Mutating a minibinder against a Terasakiella polyketide cyclase

The target is a polyketide cyclase from Terasakiella, possibly just one domain of the full protein. Its site spans a methionine-bearing loop, several strands and a helix with both hydrophobic and charged side chains. The binder is an 86-residue helical minibinder. Every structure here, and every gain, loss or tie, is computed rather than measured.

Target sequence: MYVNSKSLTVNVSAEKLFNFLSTPENLPKWAINYCHSIQKDGDVYRIHGPMGESYFHIKADAQSGVIDMYGGSSKDTLHPFPSRVVTLPDGSAHLTMTCVMMEDLSEDDIKKLEQSFAEEFDMLRQQVTA

Starting binder: MKKWNMTKEELAEELRKAYGGGENGMQNFIRAAEEFVEEIKKLDPEERKKAKKELKEALRELLKEMRDDPNFATAMRHLSLLLAEI

Here is the predicted structure of the unmutated complex.
């Protein structure tokens, strides 16, 4: 089992970062290696990305800053990607996100995955920074 | 009662055929994997456990062959979600 834990600090309010991330329609603006377009499909969202179609859902709580993102190929079996946004002492926002990946990855494969996630976090920083 | 009768070698061959079947090979590979996962979901618990093991081993072997594909990282992320369903 490979667990990728990543974080991002941006000089915006936690409210601004939280509101951006918890709005499903913003997904294609930042998660560019996962989602090209998104549309509501009942209680979940249908996304189209580089690998085809999948389903997506967000459960978010503004008081705690928790944003639980869910993804999968079926409406009935969505897998969580938990995250949380907090305010740092200097007033900036800090995001943590946990991703569980398939096991038996080589070091080079892990580097490629981390680069893919880093590209998306760079886009996220760009989107929320004025 | 449905029984799983494909070996990892048979799965790998089918997945490899999908990957090599023309333009957008990685998308074809992922679609084929999705179809296998849908079949595996219909199995009873013991057959599902067996089929999951065979599919994981087939995928691991094929990923070594696809490492230079520009879509490799995106495919890995998608496969991780797919395998979590079974």
């Amino acid at each position: 089992m490979y667990v990728n834990s990543k974080s991002l600090t941006v000089n915006v309010s936690a409210e601004k970062l939280f509101n951006f991330l918890s709005t499903p329609e913003n997904l294609p603006k930042w998660a560019i290696n996962y989602c090209h377009s998104i549309q509501k499909d009942g209680d979940v969202y249908r996304i189209h990305g580089p690998m085809g179609e999948s389903y997506f859902h967000i459960k978010a709580d503004a008081q705690s800053g928790v944003i639980d993102m869910y993804g999968g190929s079926s409406k009935d079996t969505l897998h969580p990607f938990p995250s949380r946004v907090v305010t740092l002492p200097d007033g900036s926002a800090h995001l943590t996100m946990t991703c569980v990946m398939m096991e038996d990855l080589s070091e080079d494969d892990i580097k490629k995955l981390e680069q893919s996630f880093a590209e998306e976090f760079d886009m996220l920083r760009q989107q929320v920074t004025a | 009662m449905k029984k799983w009768n494909m070996t990892k070698e048979e799965l790998a061959e089918e997945l490899r055929k999908a990957y090599g079947g023309g333009e957008n090979g990685m998308q074809n590979f992922i679609r084929a994997a999705e179809e296998f996962v849908e079949e595996i979901k219909k199995l009873d618990p013991e057959e599902r456990k067996k089929a999951k093991k065979e599919l994981k081993e087939a995928l691991r072997e094929l990923l070594k062959e696809m490492r230079d594909d520009p879509n490799f990282a995106t495919a890995m992320r998608h496969l991780s979600l797919l395998l979590a369903e079974i």

At the start, binder helix 4 lies across the site, helix 2 meets target Met51, and helix 3 reaches target Met102 and Asp109. All mutations are in the binder, and each design is compared with its parent, the best design so far.

Design 1. Honestly, the N71Y, H78F, A84M mutant looks like a wash in the prediction. Binder Tyr71, in the loop before helix 4, adds target Pro50 to the old Met51 contact. In helix 4, Phe78 adds target Tyr34 and Met84 adds target Val100. Binder Leu81 loses target His79, however, which may offset the extra packing. The parent stays.

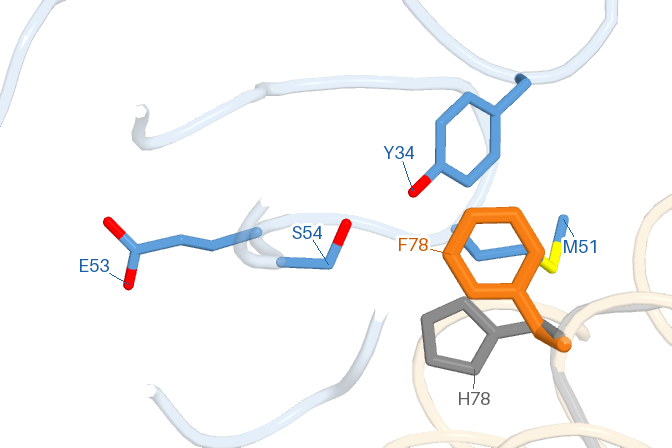
H78F beside target Tyr34, Met51, Glu53 and Ser54, with the old side chain gray, the new one orange and target residues blue. Only one of the repeated predictions is pictured each time, with dashes for its possible hydrogen bonds; the text follows the consensus of the predictions, so the two can differ.

Design 2. For R67N, N71K, F72I and A73R, the predicted consequence is a large loss. No reliable complex emerges, so only the old contacts offer clues. Binder Arg67 in helix 3 pairs with target Asp109, and Phe72 and Ala73 pack against target Lys112. Removing that salt bridge while putting arginine beside a lysine plausibly spoils the electrostatics.

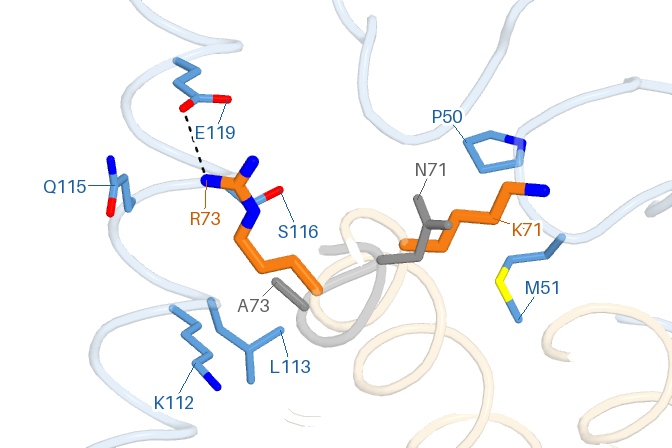
A73R and N71K with target Pro50, Met51, Lys112, Leu113 and Ser116.

Design 3. E38N, R67Q, A75F and R77A may render the binder far less potent than the parent, and the model cannot place it with confidence. Binder residues 38 and 75 only graze the target in the parent. Arg77, though, lies along target Met101, Leu113 and Phe117, hydrogen-bonds to Ser116 and pairs with Glu120. Alanine cannot span that surface, and losing Arg67 as well probably adds to the cost.

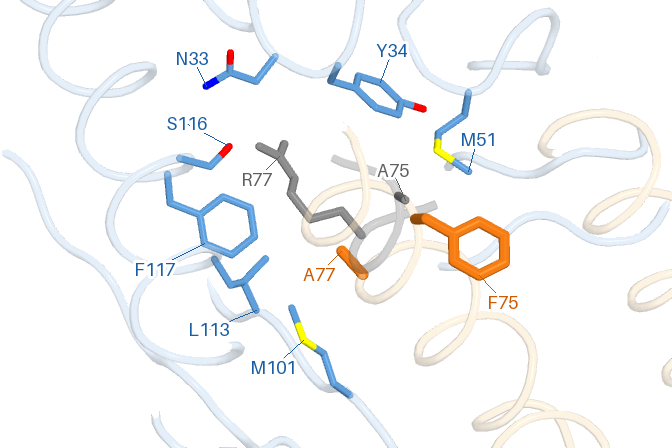
R77A and A75F with target Met51, Met101, Leu113 and Phe117.

Design 4. With F72W, A75K and R77H, predicted binding worsens, again without a trustworthy pose. Histidine lacks arginine's reach and dependable charge, tryptophan may crowd target Asp109 and Lys112, and lysine brings a charge near target Met51. Any of these helix 4 changes could be responsible.

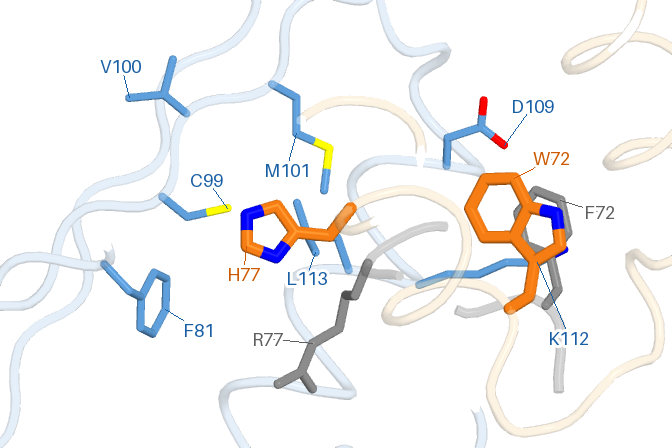
R77H and F72W with target Met101, Asp109, Lys112 and Leu113.

Design 5. What I30M, N71Y and A84M produce is tighter predicted binding. Binder Met30 in helix 2 keeps the contact with target Met51, while Tyr71 and Met84 again add target Pro50 and Val100. Binder His78 picks up target Tyr34. Broader hydrophobic coverage seems to outweigh two lost hydrogen bonds, from binder Gln27 to target Pro50 and binder Arg77 to target Ser116. Design 1 shares two of these mutations, so their company evidently matters. All three carry forward in the new parent.

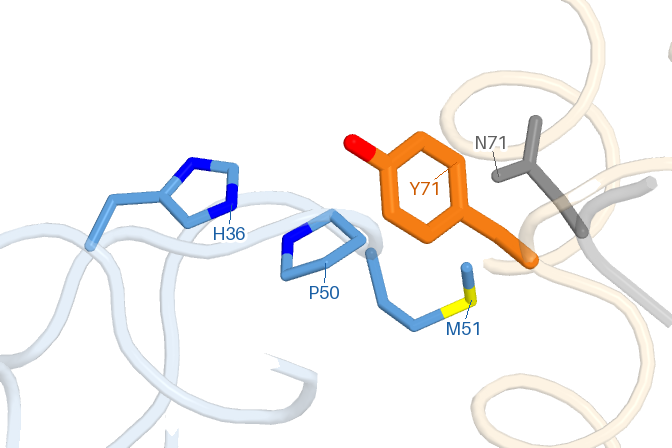
N71Y with target His36, Pro50 and Met51.

Design 6. Per the model, M30A, R67K and E85Q probably leave recognition of the target intact. Binder Ala30 still touches target Met51, Lys67 preserves the salt bridge to target Asp109, and Gln85, near the end of helix 4, trades packing on target His79 for a hydrogen bond to Thr77. Binder His78 loses target Tyr34. Lysine appears an adequate substitute at 67, but the parent stays.

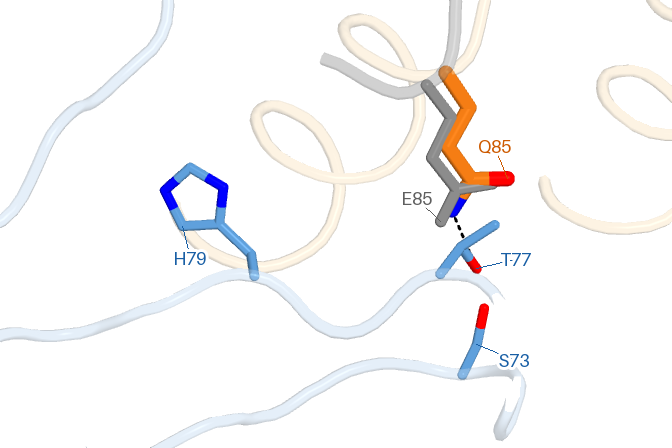
E85Q with target Ser73, Thr77 and His79.

Design 7. The L63F, F72M, L83A, E85M mutant looks like a big step backward in the prediction. Binder Phe63 still meets target Met102, but Ala83 and Ser80 lose it. Binder Met72 keeps target Lys112 without Asp109, and Met85 leaves target Thr77 for Pro80 while retaining His79. Thinner packing and the loss of a polar side chain at 85 could both contribute.

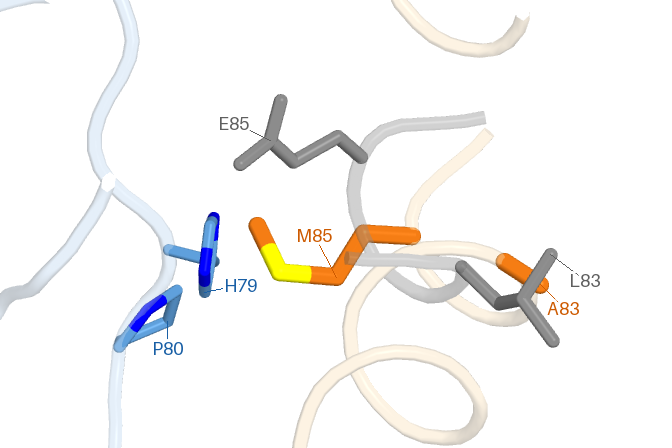
E85M and L83A near target His79 and Pro80, with the old binder overlaid on the new pose.

Design 8. F72Y, M76K and H78Y come out as a large computed loss. Yet binder Tyr72 hydrogen-bonds to target Asp109, Lys76 forms a salt bridge with it, and Tyr78 bonds to the backbone of target Tyr34. Meanwhile position 76 gives up target Leu113, binder Leu63 and Ser80 lose target Met102, and binder Lys56 loses target Glu103. The new polar bonds may not repay the lost packing and the cost of shedding water.

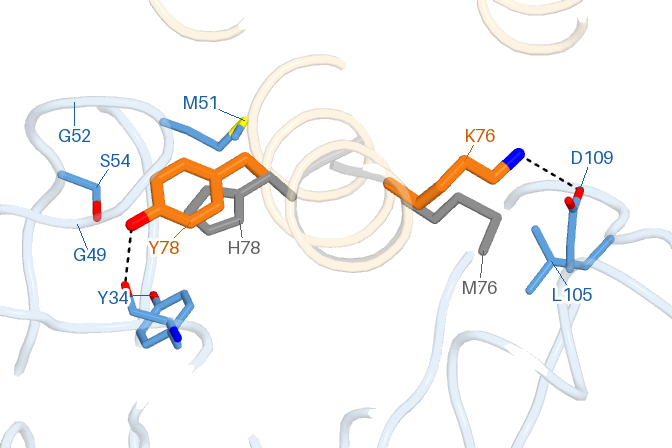
H78Y and M76K with target Tyr34, Met51, Leu105 and Asp109.

Design 9. R67D, T74F, R77Y and H78V may leave the binder much less potent, and no dependable pose is found. Binder Asp67 would face target Asp109, a likely repulsion. Phenylalanine cannot make Thr74's side-chain hydrogen bond to the target Asn33 backbone. Tyr77 forfeits the salt bridge to target Glu120, and Val78 offers less surface to target Tyr34 and Met51.

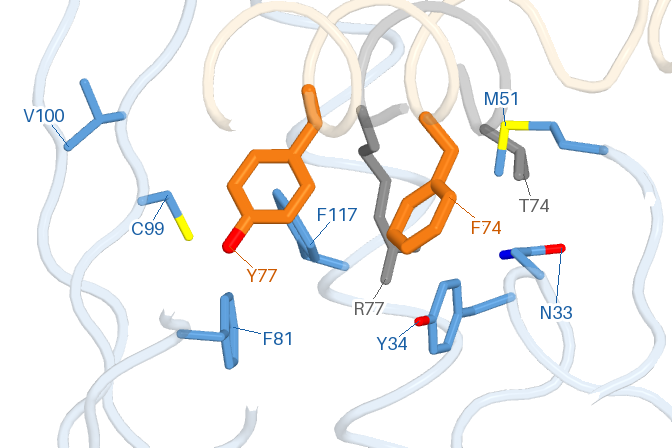
R77Y and T74F with target Asn33, Tyr34, Met51 and Phe117.

Design 10. With Q27L, M84L and E85Y, modelled binding worsens sharply. Binder Leu27 in helix 2 keeps target Met51 and Gly52. Leu84 exchanges target His79 for Met1, and Tyr85 exchanges target Thr77 for Pro80. Binder Thr74 and Ser80 also lose target Pro50 and Met102. As in design 7, a bulky residue at 85 may be shifting helix 4, though the contacts hardly explain so large a drop.

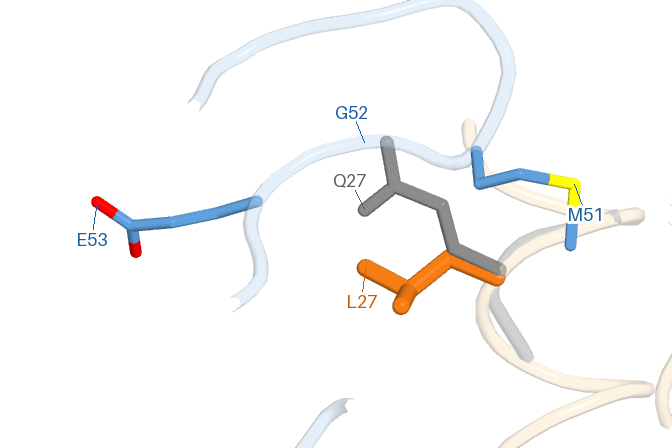
Q27L near target Met51, Gly52 and Glu53, with the old binder superimposed on the new pose.

Design 11. What Q27V, A73Q, R77Q and L83I produce is far weaker predicted binding, with no credible complex. In the parent, binder Ala73 and Arg77 both rest on target Leu113. Glutamine may be too large at 73, and too short and uncharged at 77. The branched replacements at 27 and 83 are also less favorable in helices.

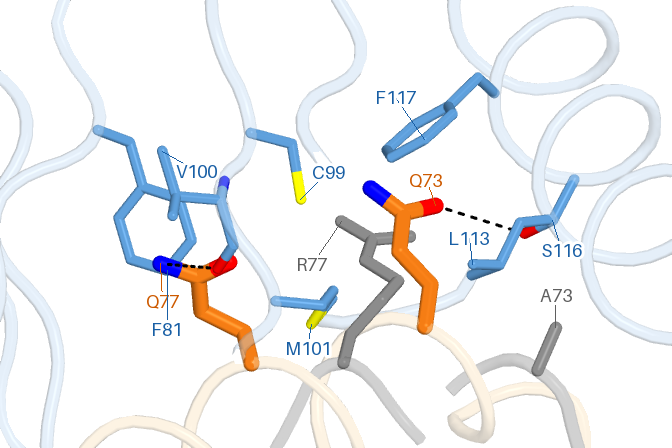
R77Q and A73Q with target Met101, Leu113, Ser116 and Phe117.

Design 12. Per the model, M26V, A73S and L83E probably impair recognition. Binder Val26 in helix 2 retains target Met51. Ser73 swaps packing on target Leu113 for a hydrogen bond to the Lys112 backbone, and Glu83 only brushes target Met102, although binder Arg60 and Leu79 now reach it. Making two hydrophobic contacts polar is a plausible cause.

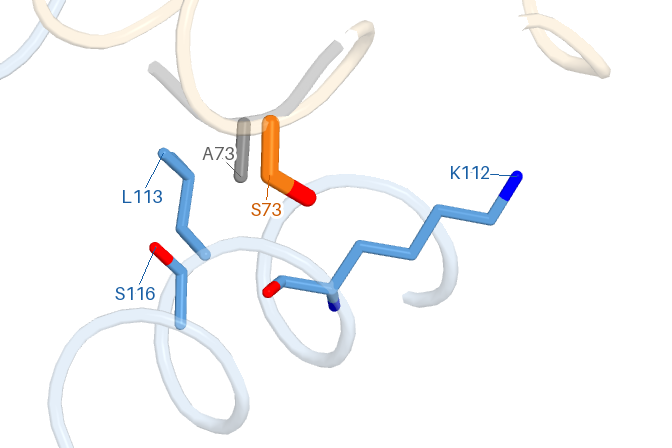
A73S with target Lys112, Leu113 and Ser116.

Design 13. Honestly, the L63T, A75W, R77V, M84Q mutant looks like a major step backward in the model. Binder Thr63 loses target Met102, Trp75 gains no partner beyond target Met51, and Gln84 scarcely reaches target Val100. Val77 meets target Phe81 and Met101 but abandons Leu113, Phe117 and Glu120. The binder seems to lose its grip on the target helix and strands together.

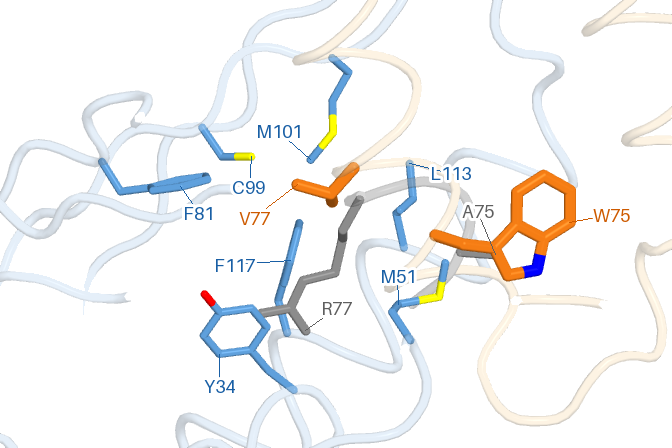
R77V and A75W with target Met51, Phe81, Met101, Leu113 and Phe117.

Design 14. For Q27A, E34K, L81F and E85D, the predicted consequence is a gain. In helix 2, binder Ala27 trades side-chain packing for a backbone hydrogen bond with target Pro50, and Lys34 adds one to the target Ser73 backbone. Binder Phe81 adds target Gly71 and a backbone bond with His79. Asp85 hydrogen-bonds to target Ser73, Thr77 and His79, where glutamate only packed on the last two. This polar patch may suit the shorter acid, despite lost contacts at binder Lys56, Leu63 and Thr74. All four mutations carry forward.

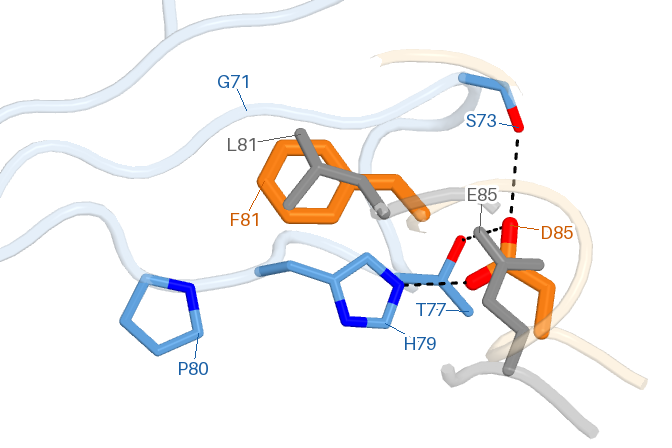
E85D and L81F with target Gly71, Ser73, Thr77 and His79.

Design 15. E35K, F36I, H78F and F81M may render the binder more potent than its parent. Binder positions 35 and 36 in helix 2 make no lasting target contact before or after, so any effect there is presumably indirect. Phe78 keeps target Tyr34 and Met51 and adds Ser54, while Met81 retains target His79 but drops Gly71. A nonpolar ring at 78 may fit better, but H78F also appears in the neutral design 1 and cannot take sole credit. This becomes the parent.

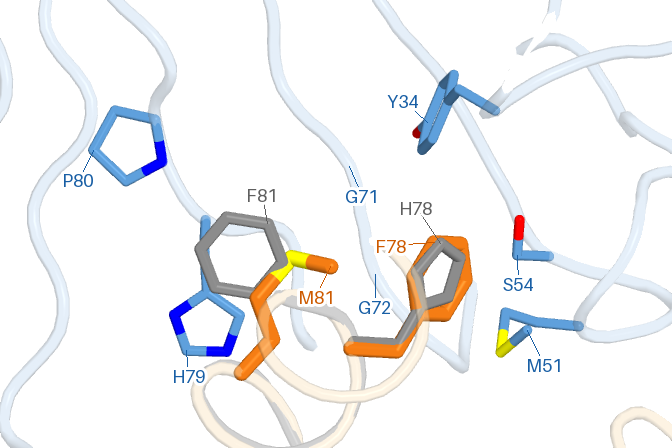
F81M and H78F with target Tyr34, Met51, Ser54 and His79.

Design 16. With A27L, R67L, F72V and D85G, predicted binding worsens. Binder Leu27 gains packing on target Met51, but Leu67 replaces the salt bridge to target Asp109 with simple packing. Val72 loses Asp109, and Gly85 gives up the hydrogen bond to target His79. New salt bridges from binder Lys56 and Arg60 to target Glu103 and Asp104 apparently do not compensate.

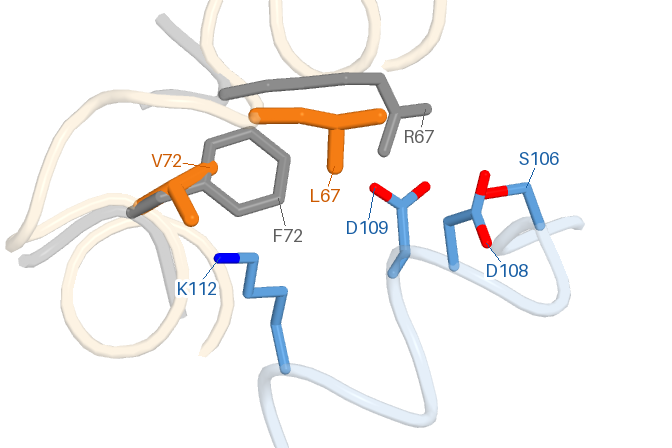
R67L and F72V with target Ser106, Asp108, Asp109 and Lys112.

The best overall is design 15, with a confidently modelled interface and far better predicted binding than the start. It carries Q27A, I30M, E34K, E35K, F36I, N71Y, H78F, L81M, A84M and E85D.

Final binder: MKKWNMTKEELAEELRKAYGGGENGMANFMRAAKKIVEEIKKLDPEERKKAKKELKEALRELLKEMRDDPYFATAMRFLSMLLMDI

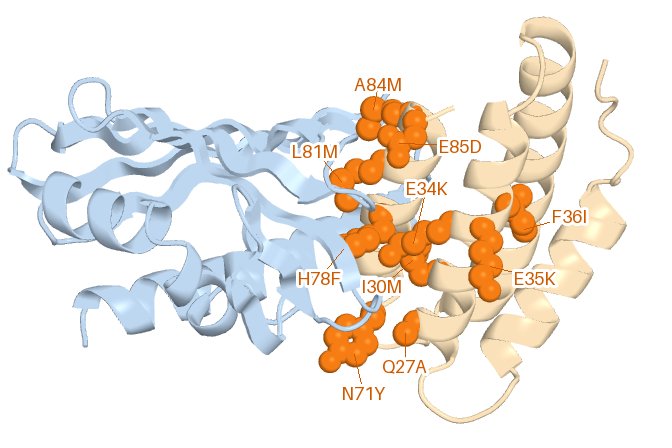
The final complex, with the target pale blue, the binder pale orange and side chains that differ from the start as orange spheres.

So what does this target want? Mutations always come in groups here, so single-position preferences are inferences. Around target Tyr34, Pro50 and Met51, the predictions favor hydrophobic cover from binder Met26, Met30, Tyr71 and Phe78, with Thr74 bonding to the target Asn33 backbone. Along the target helix, they favor arginine or lysine at binder 67 opposite Asp109, plus Phe72, a small nonpolar Ala73, Met76 and Arg77. Every design replacing Phe72 or Arg77 fares worse. The final Arg77 packs on target Leu113 and Phe117 without its Glu120 salt bridge, so its length may matter as much as its charge.

Near target His79, the predictions favor methionines at binder 81 and 84 and a polar residue at 85, with aspartate in the best design. They disfavor removing the positive charge at 67, putting bulky hydrophobic groups or glycine at 85, and trading nonpolar packing at 73, 76, 83 or 84 for polar side chains, even when a new hydrogen bond or salt bridge appears.